# Fitting a nanobody to an anti-sigma factor antagonist

This site on an anti-sigma factor antagonist from Eubacteriales poses a mixed chemical problem. Its helices display isoleucine, valine and methionine, while polar and charged groups lie close by. A binder has to cover the greasy surface without leaving those groups buried and unpaired.

Target sequence: MPVETQLNVKTRDAGGKTLIFDLSGDLTRQGEEEMISSYTLASRRGTIKFIYNFARVGDINSTGIAILIGIISEARKSNNQKIIVCNLNPHYEKVFKMVGLPKYIEIVSEEKQALEDRV

Starting nanobody: DVQLVESGGGLVQPGGSLRLSCAASGDISSSSIMGWYRQAPGKQRELVATILPDDLPAYADSVKGRFTISRDNAKNTVYLQMNSLRPEDTAVYYCNAIVFEGRYKIYYYWGQGTLVTVSS

Computed backbone of the complex, before any changes:
């Protein structure tokens, strides 16, 4: 049976109140606390552009998508926050698009594209 | 194995209402993502509405405010309430379920469709 890999979140400050979240491991229930706490801290510190880098993410399940949706919902309450996702595995990009996430977030291929859209 | 059966389609006048139902049979978890898609003749299948965990819906812009998606997990059924119907809503409506069964195991299930015709 496959073993879930613990989710880790590392942040990189990209200037202009832009923070990059380097995700690694699996985005499932066990990653909820790390995802929410890192978002909440960044939001309280004035981040307005949130770039989630999925390059090192393995598995994403429906609970993982729900965690991300919870963050999207909180960001929308702030009225000025933007969420961008990059380096998403094609399997999960299909799911994100099918369920309508592009209405709420930007999905780009690579990090440099996420940084270009900061205006 | 999962089967999805749509019902509730039919012929209705512009401005009318219909309620579509999609009953899921088989092993489907309450955390599955379900939704409605439609395909008009000569067009690509398009998203109409989805219902995500925590009941967060997504709607196509053309139906927002007129259509409402809902879910009854006890019955494994998703509904689409369609109000203020227009001729451009004419299409075959398909129910969809996305089921996650482990690392990279994502399964997509489609119903056979139910025809909605909106005509004077």

All structures and binding effects here are computed, and none is measured. Numbering runs sequentially along each chain, without an antibody scheme. Each variant is made from, and compared with, the best design so far, called the parent sequence.

## Ile98Leu + Phe100Tyr + Ile106Thr

What do these CDR3 mutations do together? Predicted binding is greatly reduced. In the parent sequence, Ile98 lies against target Val95 and Met98, Phe100 against target Asn61, Ser62 and Ile65, and Ile106 against target His91, Tyr92 and Val95. The variant has no reliable pose, and no single mutation can be blamed from this result.

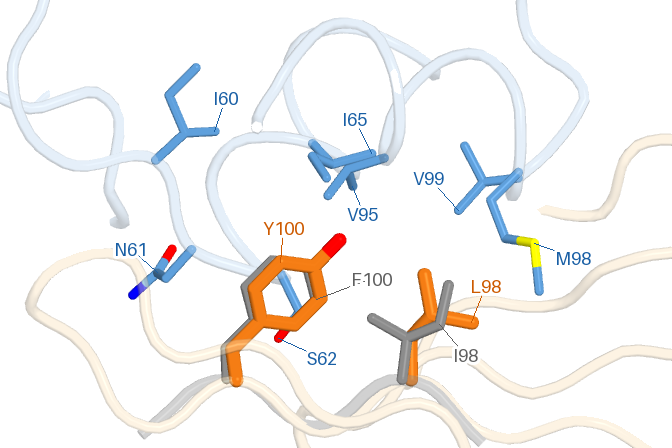
Phe100Tyr and Ile98Leu near target Ile65, Val95 and Met98, with old side chains gray, new ones orange and target residues blue. Dashes in these pictures mark polar contacts in a single prediction; the text follows the consensus of the predictions, so the two can differ.

## Tyr108Phe

What follows from removing this CDR3 hydroxyl? The modelled interaction gets much weaker, and the placement becomes uncertain. Tyr108 rests on target Lys94, Val95 and Met98. Phenylalanine keeps the ring, so these contacts do not explain the loss.

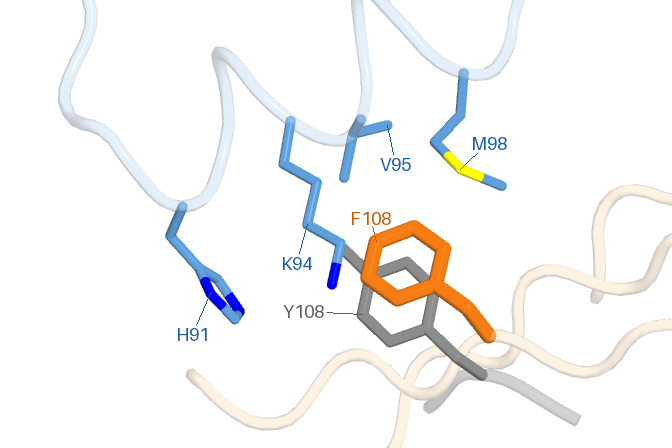
Tyr108Phe beside target Lys94, Val95 and Met98.

## Phe100Tyr

How does this added CDR3 hydroxyl fare alone? It is predicted to impair binding severely, leaving no dependable pose. Phe100 fits against target Asn61, Ser62 and Ile65, where an extra polar tip may lack room or a partner.

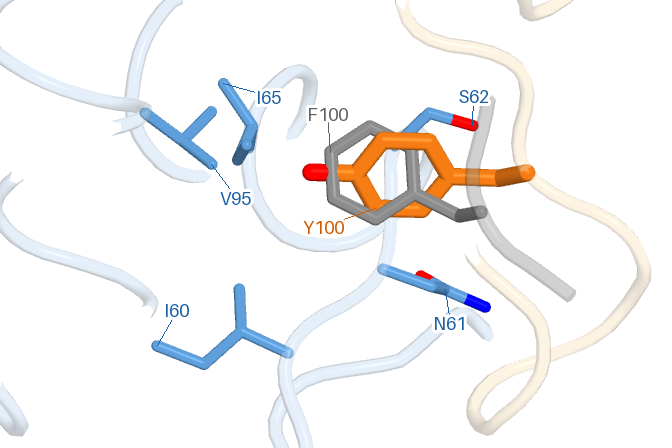
Phe100Tyr laid onto the parent pose, near target Asn61, Ser62 and Ile65.

## Thr50Met

What does methionine do here in CDR2? The variant is a poorer predicted binder. Thr50 touches target Val99 and hydrogen-bonds to its backbone. No pose is settled for methionine, whose side chain is longer and cannot donate that bond, and either difference could matter.

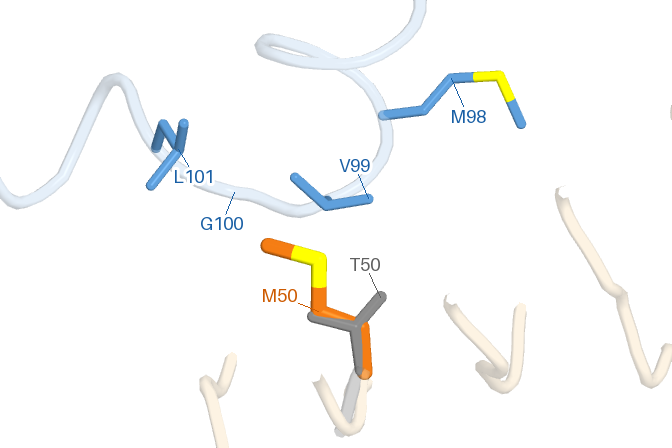
Thr50Met laid onto the parent pose, near target Val99 and Gly100.

## Phe100Leu

Can leucine stand in for this CDR3 ring? Predicted binding is reduced, and the pose is doubtful. Leucine is still hydrophobic, but probably fills the space by target Asn61, Ser62 and Ile65 less well than a flat ring does.

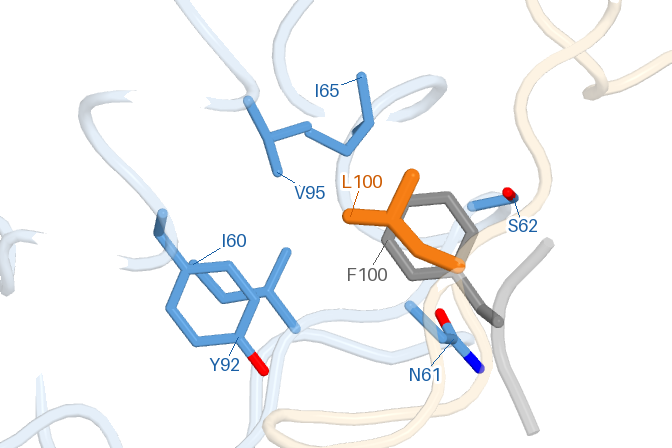
Phe100Leu near target Asn61, Ser62 and Ile65.

## Tyr104Trp

How does a larger ring behave at this CDR3 position? It is predicted to weaken binding. Tryptophan keeps the tyrosine's contact with target Tyr92 and reaches target Asn89, while framework Tyr37 gains packing on target Met98. These added contacts leave the decline unexplained.

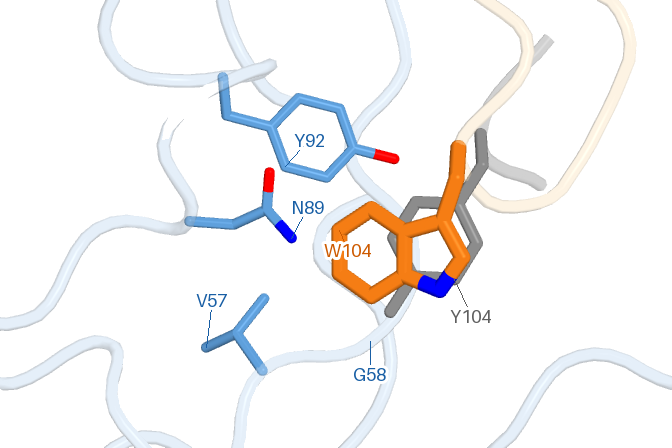
Tyr104Trp beside target Asn89 and Tyr92.

## Ile33His

What happens with histidine in CDR1? The modelled interaction gets far weaker, with no trustworthy pose. Ile33 leans on target Val99, and a polar imidazole is probably a poor match for that hydrocarbon surface.

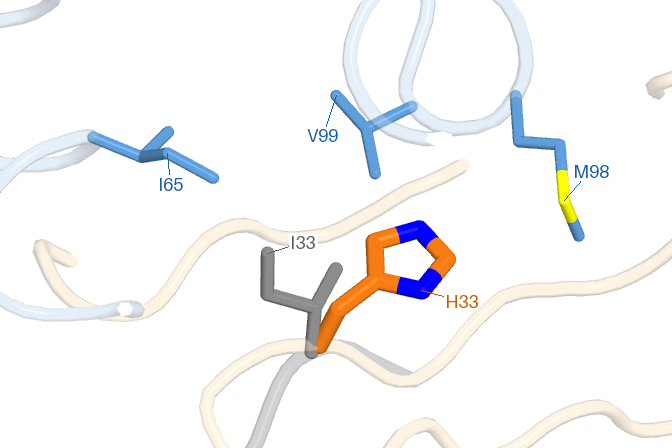
Ile33His laid onto the parent pose, near target Ile65, Met98 and Val99.

## Asn96Glu

Does an acid at the base of CDR3 matter? Predicted binding is essentially unchanged, so the parent sequence stays. Asn96 only grazes target Met98, and glutamate makes no lasting contact. Elsewhere, gains such as binder Leu52 meeting target Leu101 and Tyr104 may offset lost polar bonds, including the salt bridge from binder Asp61 to target Lys103.

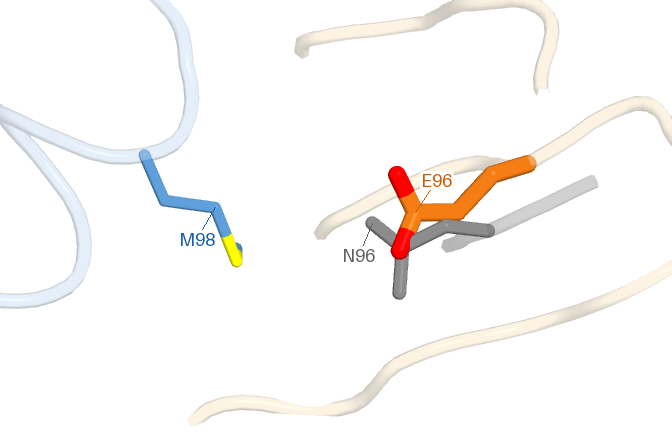
Asn96Glu near target Met98.

## Tyr108Lys

What about a positive charge here in CDR3? Predicted binding drops sharply, and no convincing pose emerges. Lysine gives up the ring that covers target Val95 and Met98, and may be repelled by target Lys94. Since phenylalanine fares badly too, charge cannot be the whole account of this position.

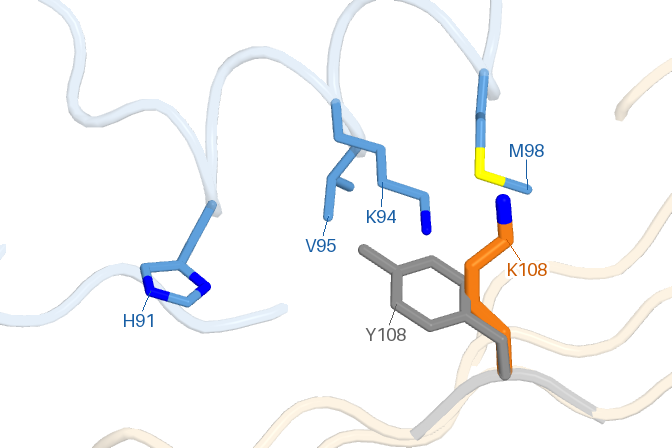
Tyr108Lys laid onto the parent pose, near target Lys94, Val95 and Met98.

## Tyr59Phe

How much does this CDR2 hydroxyl count? The modelled interaction holds about level, and the mutation is not kept. Tyr59 bonds to target Lys103 through its backbone, whereas Phe59 hardly touches it. Binder Arg103 also loses its backbone bond to target Asp59, so neither bond seems decisive.

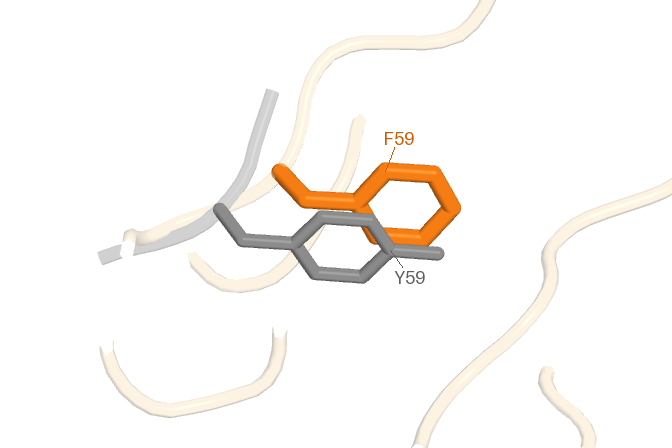
Tyr59Phe, with no target residue close enough to be drawn.

## Leu52Phe

What does an aromatic ring do here in CDR2? It is predicted to strengthen binding, and the variant becomes the parent sequence. Phe52 keeps leucine's contacts with target Ile69 and Val99 and extends to target Ile65, although binder Ile33 loses touch with Val99. The broader ring probably covers this hydrophobic patch more fully.

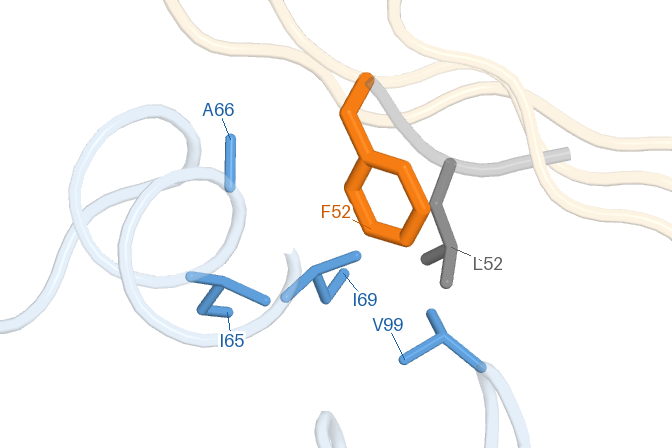
Leu52Phe among target Ile65, Ala66, Ile69 and Val99.

## Pro53Gln + Ile98Met + Phe100Gln

How do these mutations in CDR2 and CDR3 combine? The variant is a far poorer predicted binder, without a credible pose. Pro53 sits on target Ser62 and Thr63, Ile98 on target Val95 and Met98, and Phe100 now spans target Ile60 to Ser62, Ile65 and Val95. Flexible replacements may loosen this packing, but their separate effects are unknown.

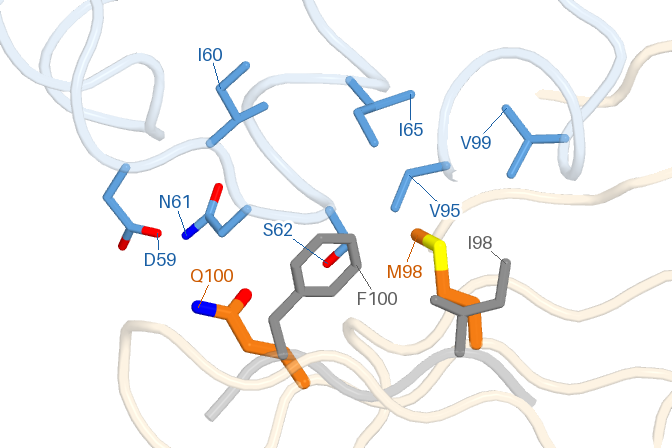
Phe100Gln and Ile98Met near target Ile60, Ile65, Val95 and Val99.

## Ser31Thr + Thr50Asn + Asp54Asn

What comes of these small polar swaps in CDR1 and CDR2? Predicted binding is improved, and all three are carried forward. Thr31 packs against target Ser62 and Ala66, where serine only brushed Ser62. Asn50 restores the hydrogen bond to the target Val99 backbone, which Thr50 no longer makes in the parent sequence. Asn54 gives up aspartate's salt bridge to target Arg29 and skims target Ile69, Gly70 and Ser73. The credit belongs to the set.

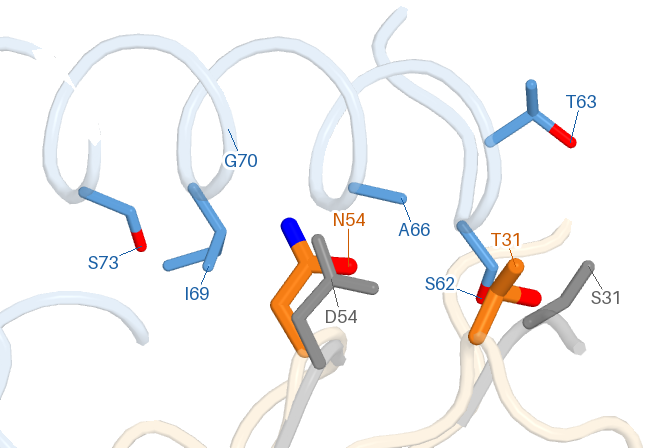
Ser31Thr and Asp54Asn, with the old binder laid onto the new pose, near target Ser62, Ala66, Ile69 and Gly70.

## Thr31Leu + Leu56Arg + Tyr104Gly

What happens when each CDR takes a mutation? Predicted binding stays about the same, and the parent sequence is retained. The pose shifts, and Leu31 and Gly104 trade side-chain packing for backbone bonds to target Ser62 and Asp59, respectively. Arg56 makes only glancing contact where leucine lay on target Ile69, Arg76 and Tyr104, and binder Asn50 loses its hydrogen bond. New packing by binder Ile33, Leu47 and Pro53 may compensate.

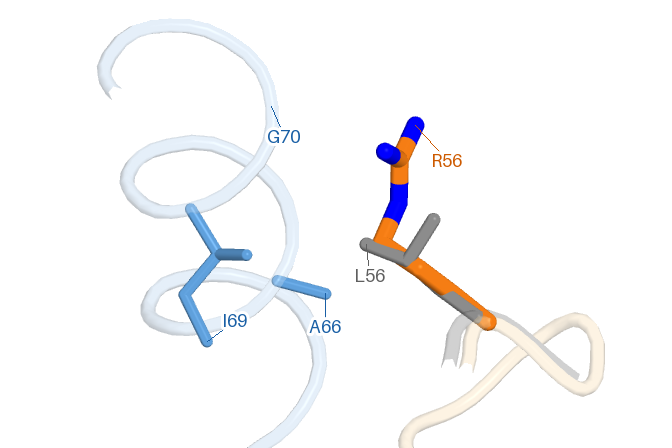
Leu56Arg, with the old binder laid onto the new pose, near target Ala66, Ile69 and Gly70.

## Arg103Leu

Does the charge at this CDR3 position matter? The modelled interaction is little changed, so arginine remains. Leucine keeps the backbone bond to target Asp59, adds one to target Tyr92, and lies against target Asn89 and Tyr92. Backbone bonding needs no particular side chain, which may explain the tolerance.

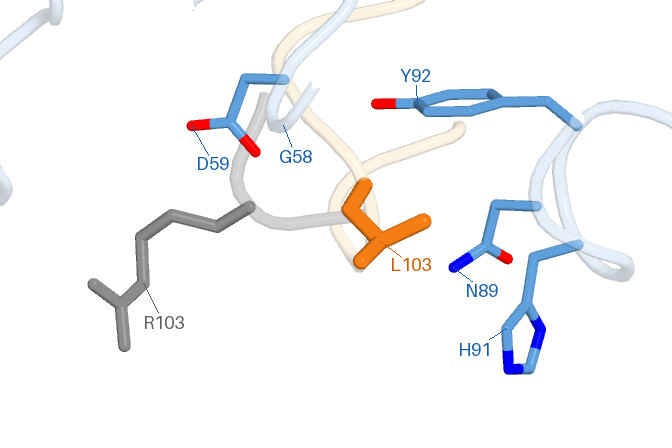
Arg103Leu, with the old binder laid onto the new pose, near target Asp59, Asn89 and Tyr92.

## Ala58Ile

What does a branched side chain do here in CDR2? The variant is a better predicted binder and takes over as the parent sequence. Alanine touches only target Gly100, while isoleucine also reaches target Tyr104, plausibly burying more nonpolar surface. Binder Phe52 moves from target Leu101 back to Ile65, and binder Thr31 swaps its packing for a backbone bond to target Ser62.

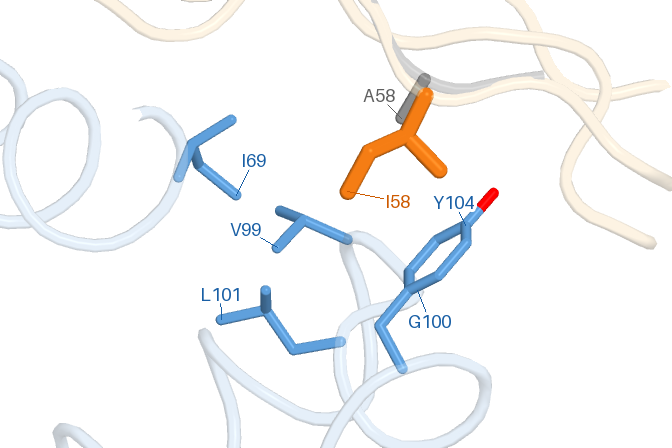
Ala58Ile, with the old binder laid onto the new pose, near target Gly100 and Tyr104.

## Phe100Tyr in the updated parent sequence

How does this CDR3 mutation fare in the new background? It is predicted to weaken binding greatly. Tyrosine keeps target Ile60 and Asn61 but loses Ser62, Ile65 and Val95. Binder Tyr108 also leaves Val95, and binder Tyr104 loses its backbone bond to target Tyr92. The hydroxyl seems to displace the ring and disturb the loop.

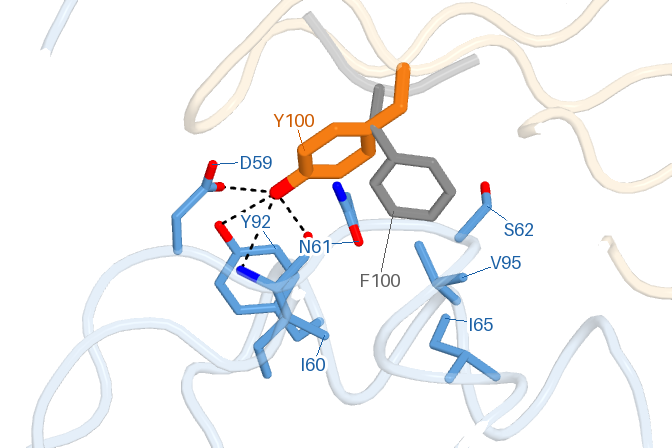
Phe100Tyr near target Ile60, Asn61, Ile65 and Val95.

## The resulting design

The best design carries Ser31Thr + Thr50Asn + Leu52Phe + Asp54Asn + Ala58Ile. It is a far better predicted binder than the starting nanobody, and its interface is modelled with confidence.

Final sequence: DVQLVESGGGLVQPGGSLRLSCAASGDISSTSIMGWYRQAPGKQRELVANIFPNDLPIYADSVKGRFTISRDNAKNTVYLQMNSLRPEDTAVYYCNAIVFEGRYKIYYYWGQGTLVTVSS

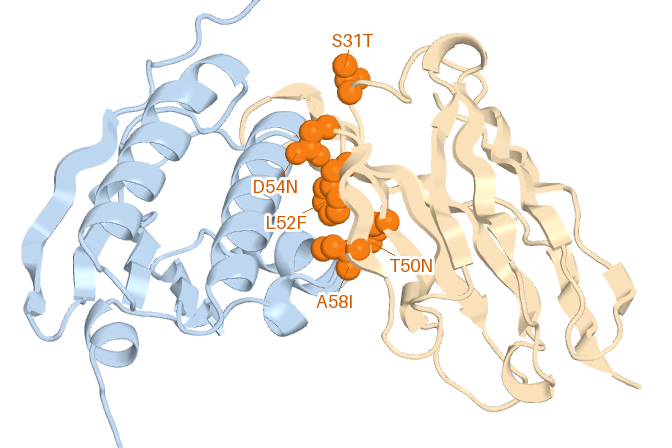
The final complex, with the target pale blue, the binder pale orange and side chains that differ from the start as orange spheres.

## What this target wants from a binder

The predictions favor well-fitted hydrophobic cover for target Ile65, Ile69, Val95, Met98 and Val99. On the binder, that means phenylalanine at 52 and 100, isoleucine at 33 and tyrosine at 108, with isoleucine at 58 reaching target Tyr104. Binder Ile98 and Ile106 also pack on Val95, though neither is tested alone.

Polar groups appear useful where they meet exposed target backbone: binder Tyr37 bonds to Met98, Asn50 to Val99 and Asn54 to Ala66. Binder positions 59, 96 and 103 tolerate the substitutions tried.

The predictions argue against tyrosine or leucine at binder position 100, histidine at 33, methionine at 50, tryptophan at 104, and phenylalanine or lysine at 108. At 100 and 108, even one hydroxyl added or removed carries a large predicted cost.